The target is a protein adenylyltransferase from Methanomicrobiaceae, or possibly one domain of it.

Target sequence: MKQVDPTKAILTKEEVISILKKEMPYLKEHFNVSEIALFGSYARDEADIKSDIDILVTYSKTPGMISFMKLENYLTDLFGVKVDLVLKNALRPNIGKSVLNEAMYA

Starting nanobody sequence: QVQLVQSGGGLVQAGGSLRLSCAASVRLDSIYFMGWYRQAPGKQRELVADILSGGPTHYADSGKGRFTISRDNAKNTVYLQMNRLKPEDTAVYYCHALYTGYRRQEAWGQGTQVTVSS

Structure prediction before any mutation:
Amino acid sequence: MKQVDPTKAILTKEEVISILKKEMPYLKEHFNVSEIALFGSYARDEADIKSDIDILVTYSKTPGMISFMKLENYLTDLFGVKVDLVLKNALRPNIGKSVLNEAMYA
Amino acid sequence: QVQLVQSGGGLVQAGGSLRLSCAASVRLDSIYFMGWYRQAPGKQRELVADILSGGPTHYADSGKGRFTISRDNAKNTVYLQMNRLKPEDTAVYYCHALYTGYRRQEAWGQGTQVTVSS
Repeated sequence: MKQVDPTKAILTKEEVISILKKEMPYLKEHFNVSEIALFGSYARDEADIKSDIDILVTYSKTPGMISFMKLENYLTDLFGVKVDLVLKNALRPNIGKSVLNEAMYA
Repeated sequence: QVQLVQSGGGLVQAGGSLRLSCAASVRLDSIYFMGWYRQAPGKQRELVADILSGGPTHYADSGKGRFTISRDNAKNTVYLQMNRLKPEDTAVYYCHALYTGYRRQEAWGQGTQVTVSS
């Protein structure tokens, strides 16, 4: 397992959003993504070296299980930080309010 | 924790049919992806079919046109109907559930042997 370099700067929310915006044409074409957003500790500027990047996604075409996991892995490789990919349609109402309130769309 | 209990399977002649069942410990509509994987001896586990909470289904090419995944919310159960079985369908079949809401969770059934004789 790769060790995290402790001298490496943590991505800012602006850097995450910038990368997602750049990637959006590829995500739309190859993964059927219609909307993508950052939430969680990165969106709140509270991330530390152990933090996963929480990404909220909406699809233009409903994904199968494999394609969903492939997108999560793609984003993990892209950021070099573990991504926790969350389907917007799968949010439970009580948790979904806080996620939607803090979401930063690319 | 989600628990998945499988039933069905067994020995069947080529051309025959089997139905696999997978009962969940939670309501099915609280699980976004459910499906079946299979693993033949010496091979990697592969997806056979999945079904989303909203109803859409996806099938691997190997079983497309012969296999049907469905769910019965009243019985809390997902089914895999396998028709026109071939010897190459012989494998251990595993039920799988994946939560895709906040904090990823997944569960696997115990596995059931399907053996298709020529």

All structures and binding outcomes described here were computed, and none was measured.

## Step 1: Position 33

Changing the binder's phenylalanine 33 to valine (numbering is sequential along each chain) was predicted to be a large loss. This CDR1 ring had lain against the target's Pro63, Gly64, Met65, Phe68 and Leu87. With valine, no reliable pose emerged, presumably because so short a side chain could not span that patch. The starting design remained the incumbent.

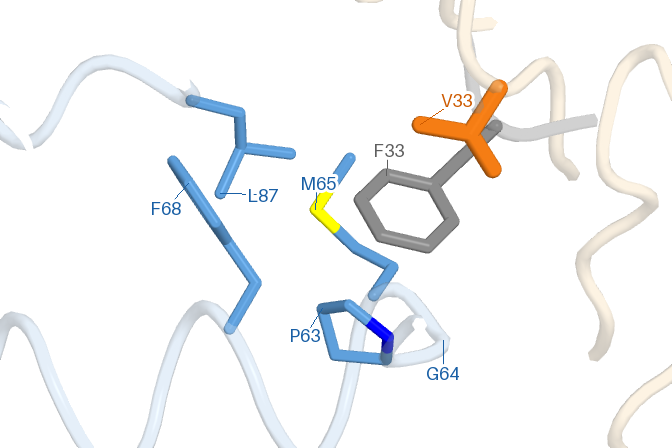
Phenylalanine 33 to valine beside target Pro63, Met65, Phe68 and Leu87, with the old side chain gray, the new one orange and target residues blue. Dashes in these pictures mark polar contacts in a single prediction; the description keeps to bonds found in a majority of the models.

## Step 2: Position 53

With serine 53 to valine, predicted binding improved, and the variant became the incumbent. The CDR2 serine had made no lasting contact, and valine only grazed the target's Ala90. Elsewhere, binder Tyr32 gained packing on Phe68 and Val86, and Arg104 a hydrogen bond to Asn73, while Leu52 eased off Thr62. The benefit may have come from this resettling.

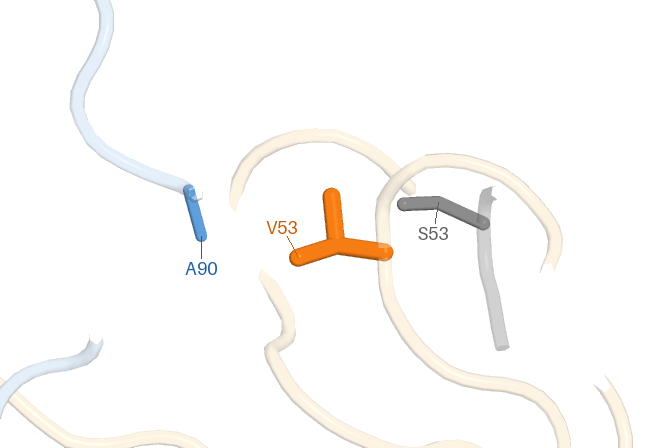
Serine 53 to valine, with target Ala90.

## Step 3: Position 32

Tyrosine 32 to methionine left the nanobody an essentially unchanged partner in the model, and the incumbent stayed. Methionine kept the CDR1 contacts with target Phe68 and Leu87 but dropped Val86, and binder Arg104 lost its contacts with Met69 and Asn73. A flexible hydrophobic chain seemed an adequate substitute for the ring.

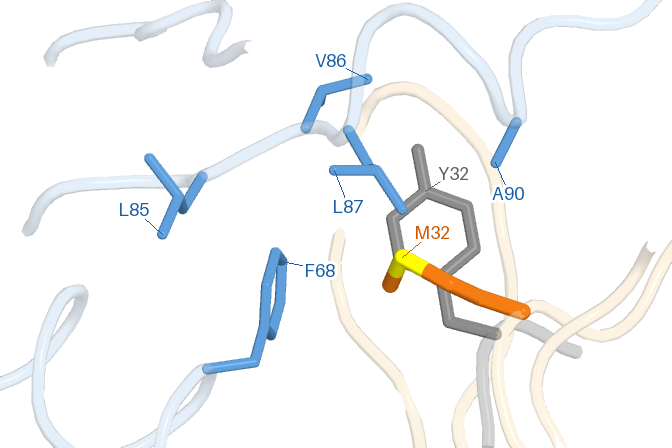
Tyrosine 32 to methionine, with target Phe68, Val86 and Leu87.

## Step 4: Positions 56, 102 and 104

With proline 56 to serine, tyrosine 102 to aspartate and arginine 104 to isoleucine, the modelled complex seemed more loosely bound, and the set was dropped. Serine still rested on target Thr62. In CDR3, Arg104 had formed a salt bridge with Glu72 and hydrogen bonds to Asn73 and the Met69 backbone, whereas isoleucine merely leaned on Glu72. Asp102 also put a negative charge near the target's Asp52 and Asp84. Either change could have hurt.

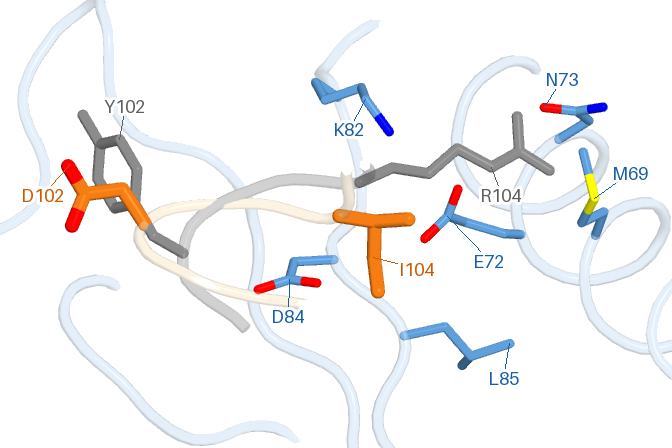
Arginine 104 to isoleucine and tyrosine 102 to aspartate, with target Met69, Glu72, Asn73 and Asp84.

## Step 5: Position 29

Once aspartate 29 was changed to tyrosine, binding was expected to decrease, so the incumbent stood. Both CDR1 side chains only brushed the target's Arg92, which explained little. Packing was lost elsewhere, between binder Tyr32 and Val86, Tyr37 and Met65, and Arg104 and Met69, so the bulky ring may have disturbed the fit indirectly.

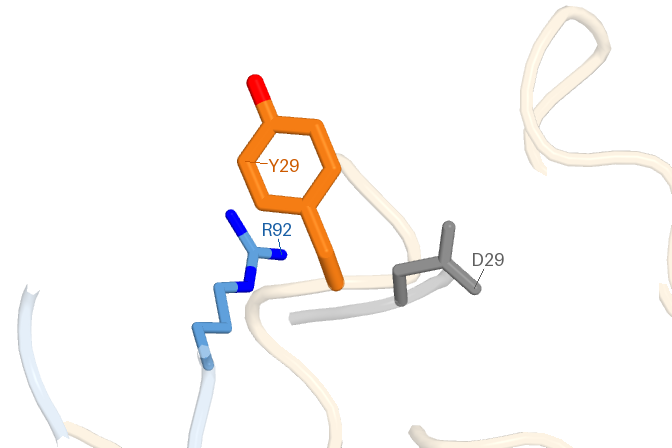
Aspartate 29 to tyrosine, with target Arg92.

## Step 6: Position 33

The verdict on phenylalanine 33 to asparagine was a large predicted loss, and it was discarded. The ring had covered target Pro63, Gly64, Met65 and Phe68, and without it the binder again had no dependable pose. Since a small polar residue fared as badly as a small hydrophobic one, the patch probably needed a broad aromatic face.

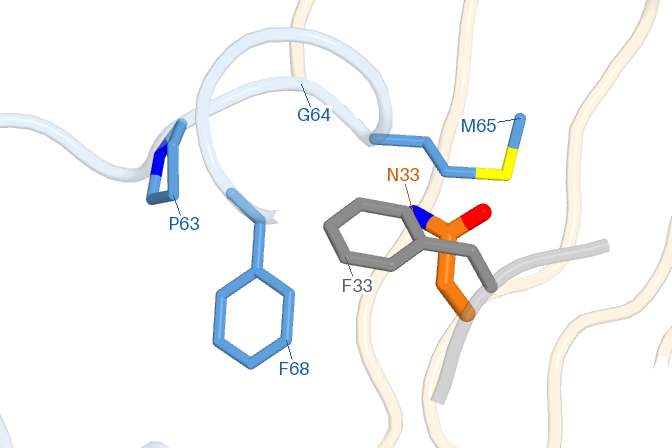
Phenylalanine 33 to asparagine, with target Pro63, Gly64, Met65 and Phe68.

## Step 7: Position 29

As for aspartate 29 to glycine, predicted binding was essentially unaffected, and the incumbent was kept. The faint contact with target Arg92 disappeared. Binder Tyr32 gained a hydrogen bond to the Leu87 backbone, while Leu98 lost its packing on Met69. The aspartate's charge apparently contributed little.

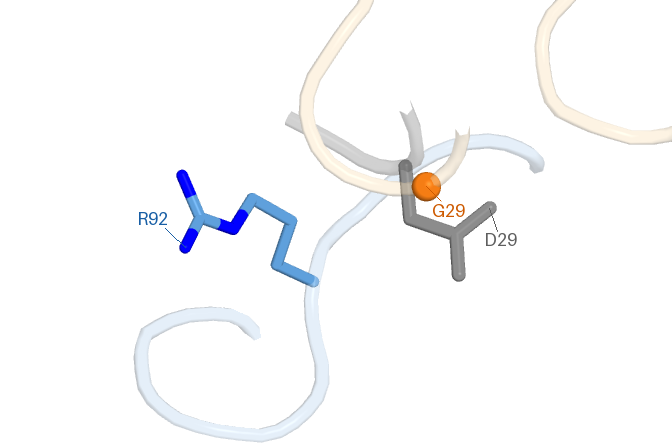
Aspartate 29 to glycine, with target Arg92.

## Step 8: Positions 27, 50 and 98

Arginine 27 to leucine, aspartate 50 to threonine and leucine 98 to glutamine together made a far looser predicted partner, and none was kept. No trustworthy pose remained. Removing Arg27 from beside the target's like-charged Arg92 might have been harmless. However, Asp50 had packed on Gly64 and Met65 and hydrogen-bonded to the Met65 backbone, and Leu98 had packed on Met69. The blame could not be apportioned.

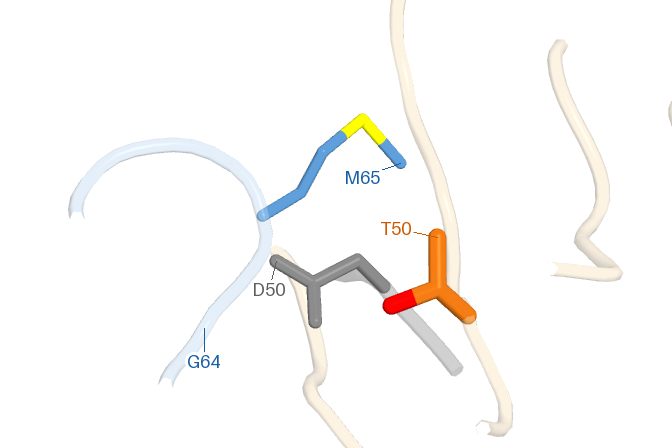
Aspartate 50 to threonine, with target Gly64 and Met65.

## Step 9: Position 50

With aspartate 50 to phenylalanine alone, the complex seemed far more loosely bound in the prediction, and the incumbent held. Again the pose could not be settled. The CDR2 aspartate had sat at the start of a target helix, where exposed backbone NH groups typically welcome a carboxylate. Phenylalanine could not replace its hydrogen bond to Met65 and may also have crowded the site.

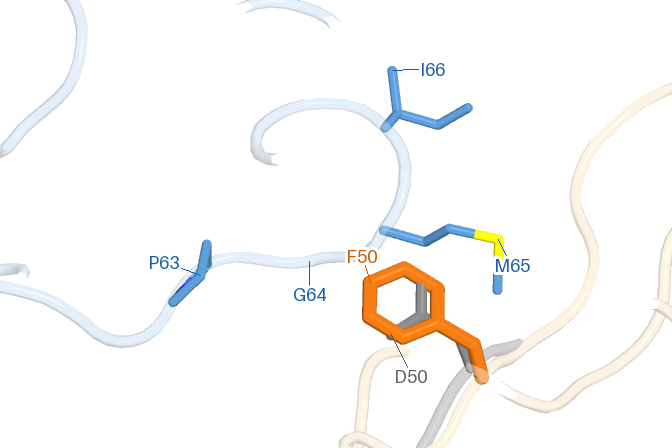
Aspartate 50 to phenylalanine, laid onto the earlier design's pose, with target Pro63, Gly64, Met65 and Ile66.

## Step 10: Position 104

For arginine 104 to asparagine, binding was expected to fall below that of the incumbent, which stayed. Asparagine hydrogen-bonded to target Glu72 and the Leu85 backbone, but gave up the salt bridge and the contacts with Met69 and Asn73. Together with the earlier isoleucine variant, this suggested that arginine's charge and reach mattered.

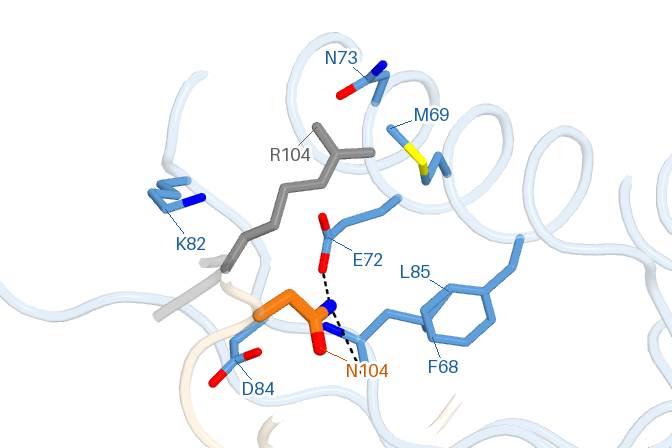
Arginine 104 to asparagine, with target Met69, Glu72, Asn73 and Leu85.

## Step 11: Position 56

Proline 56 to alanine came out neutral in the prediction and was not adopted. Alanine packed on the target's Thr62 as proline had, so this CDR2 contact did not seem to require the ring.

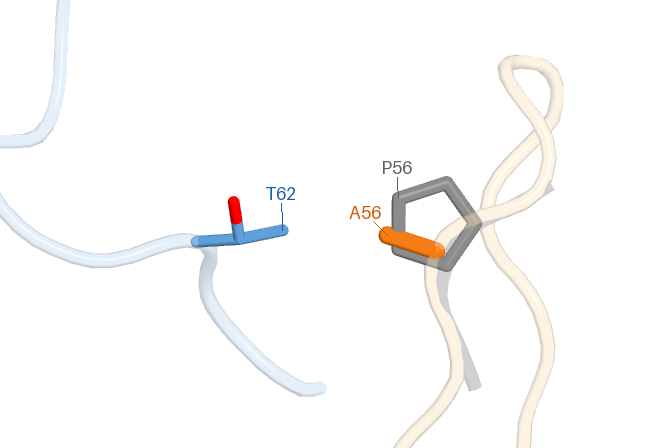
Proline 56 to alanine, with target Thr62.

## Step 12: Positions 32, 33 and 52

When tyrosine 32 to methionine, phenylalanine 33 to tyrosine and leucine 52 to serine were combined, predicted binding improved, giving a new incumbent. Tyr33 kept the aromatic packing, reached target Leu87 and added a hydrogen bond to the Pro63 backbone. Met32 lay on Phe68, Val86, Leu87 and Ala90, while Ser52 only skimmed Thr62. Binder Ser30, Val53 and Thr100 gained packing on Arg92, Asn89 and Val86, respectively. The new hydrogen bond was a plausible contributor, but Tyr33 was never tested alone.

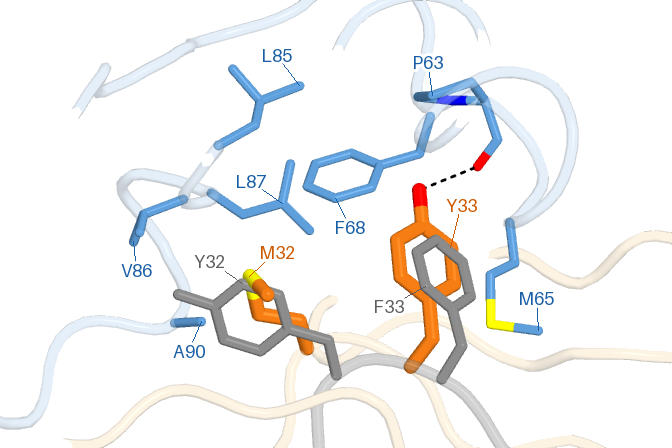
Phenylalanine 33 to tyrosine and tyrosine 32 to methionine, with target Pro63, Met65, Phe68, Val86 and Leu87.

## Step 13: Position 100

Introducing threonine 100 to tyrosine gave the target a tighter predicted partner, and this mutation was carried forward too. The CDR3 threonine had packed only on target Val86. Tyrosine kept that contact and extended to Phe39, probably covering hydrophobic surface that the shorter side chain could not reach.

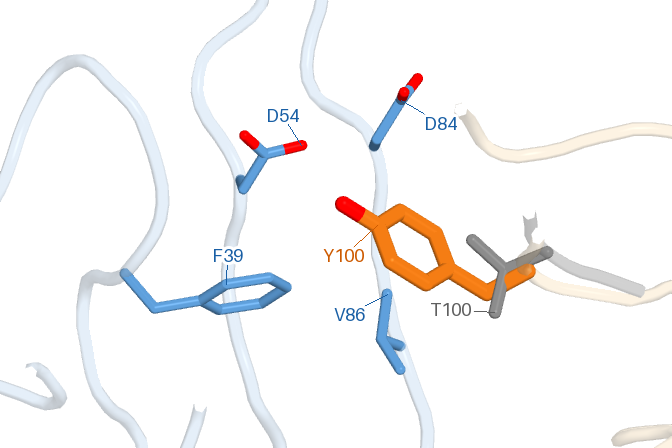
Threonine 100 to tyrosine, with target Phe39, Asp54, Asp84 and Val86.

## Step 14: Position 98

With leucine 98 to alanine, the computed complex seemed much more loosely bound, and the leucine stayed. It had nestled from CDR3 against Met65, Phe68 and Met69 on the target helix, whereas alanine scarcely reached Met65. Binder Tyr99 picked up Phe68, Met69 and Glu72, but Ser30, Leu47 and Val53 each lost packing. The site appeared to need hydrophobic bulk, consistent with the earlier set containing glutamine.

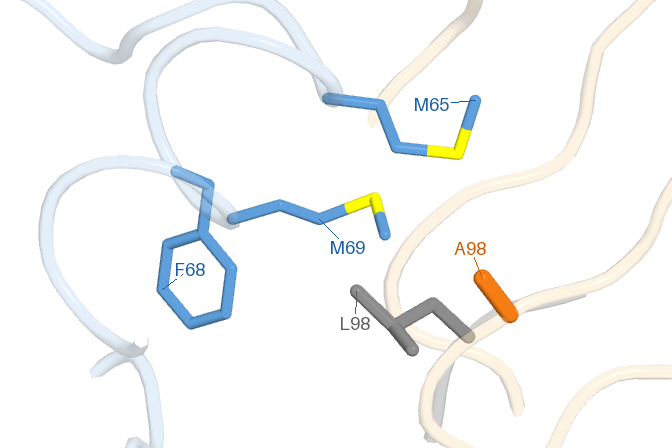
Leucine 98 to alanine, with target Met65, Phe68 and Met69.

## Step 15: Positions 29, 56 and 99

Once aspartate 29 to serine, proline 56 to serine and tyrosine 99 to phenylalanine were combined, binding was expected to drop sharply, and the incumbent remained. Ser29 gained a hydrogen bond to target Arg92, Ser56 kept Thr62, and neither residue at 99 touched the target steadily. Binder Ser30 lost Arg92 and Arg104 lost Asp84, but the contacts did not readily explain so large a decline.

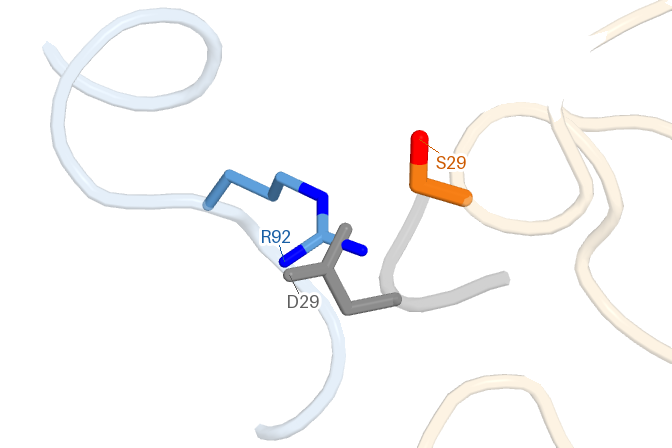
Aspartate 29 to serine, with target Arg92.

## Step 16: Position 101

Glycine 101 to asparagine was computed to be neutral and was not kept. The CDR3 glycine had no stable contact, and asparagine made only glancing ones with target Arg92 and Ile95, apparently too slight to matter.

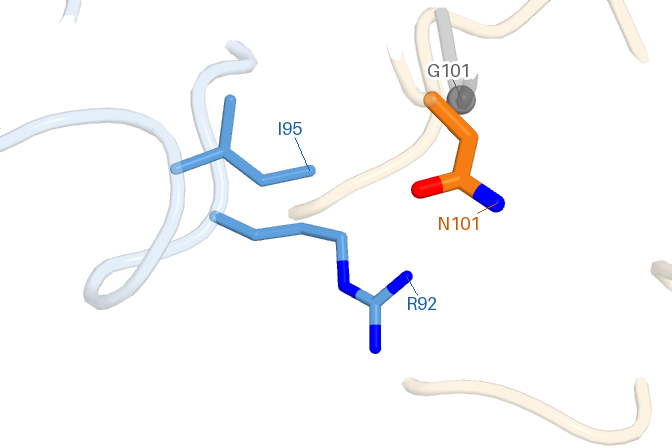
Glycine 101 to asparagine, with target Arg92 and Ile95.

## Step 17: Position 56

For proline 56 to serine by itself, predicted binding was about the same, leaving the incumbent in place. Serine preserved the packing on target Thr62. This suggested that the losses in steps 4 and 15 arose from the other mutations or their combinations.

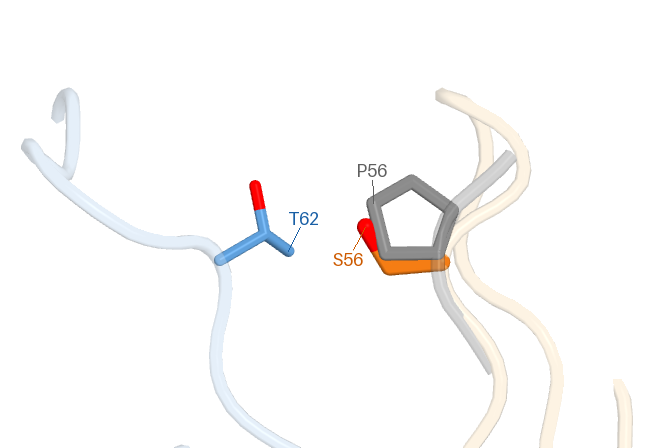
Proline 56 to serine, with target Thr62.

## The final design

The best design came from step 13, with a confidently modelled interface and far better predicted binding than the start. It carried tyrosine 32 to methionine, phenylalanine 33 to tyrosine, leucine 52 to serine, serine 53 to valine and threonine 100 to tyrosine.

Final sequence: QVQLVQSGGGLVQAGGSLRLSCAASVRLDSIMYMGWYRQAPGKQRELVADISVGGPTHYADSGKGRFTISRDNAKNTVYLQMNRLKPEDTAVYYCHALYYGYRRQEAWGQGTQVTVSS

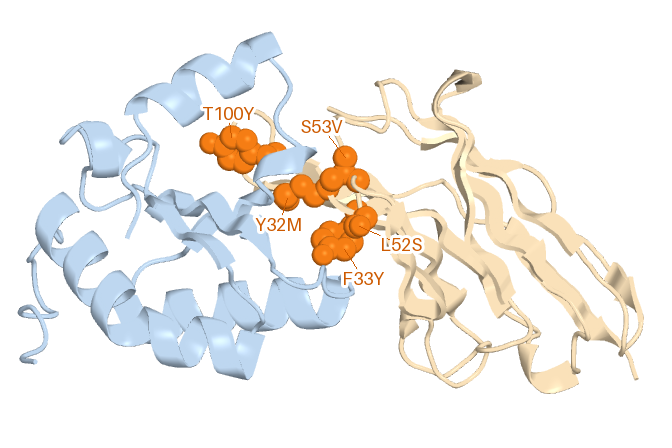
The final complex, with the target pale blue, the binder pale orange and side chains that differ from the start as orange spheres.

## What this target wants

The predictions favored a binder that gripped the target helix bearing Met65, Phe68 and Met69. That meant an aromatic ring at binder position 33, leucine's hydrophobic bulk at 98, aspartate at 50 to meet the Met65 backbone, and arginine at 104 to pair with Glu72. Framework Tyr37 and Leu47, along with His58 and His96, also lined this region but were never varied.

Beside the helix, the models favored hydrophobic cover: methionine or tyrosine at 32 over the target's Val86 and Leu87 strand, valine at 53 near Ala90, and tyrosine at 100 reaching Phe39. Position 56 tolerated small residues, and 101 accepted asparagine without benefit.

The predictions argued against shrinking the side chains at 33 or 98, removing the charge at 104, or placing a bulky ring at 29 or 50.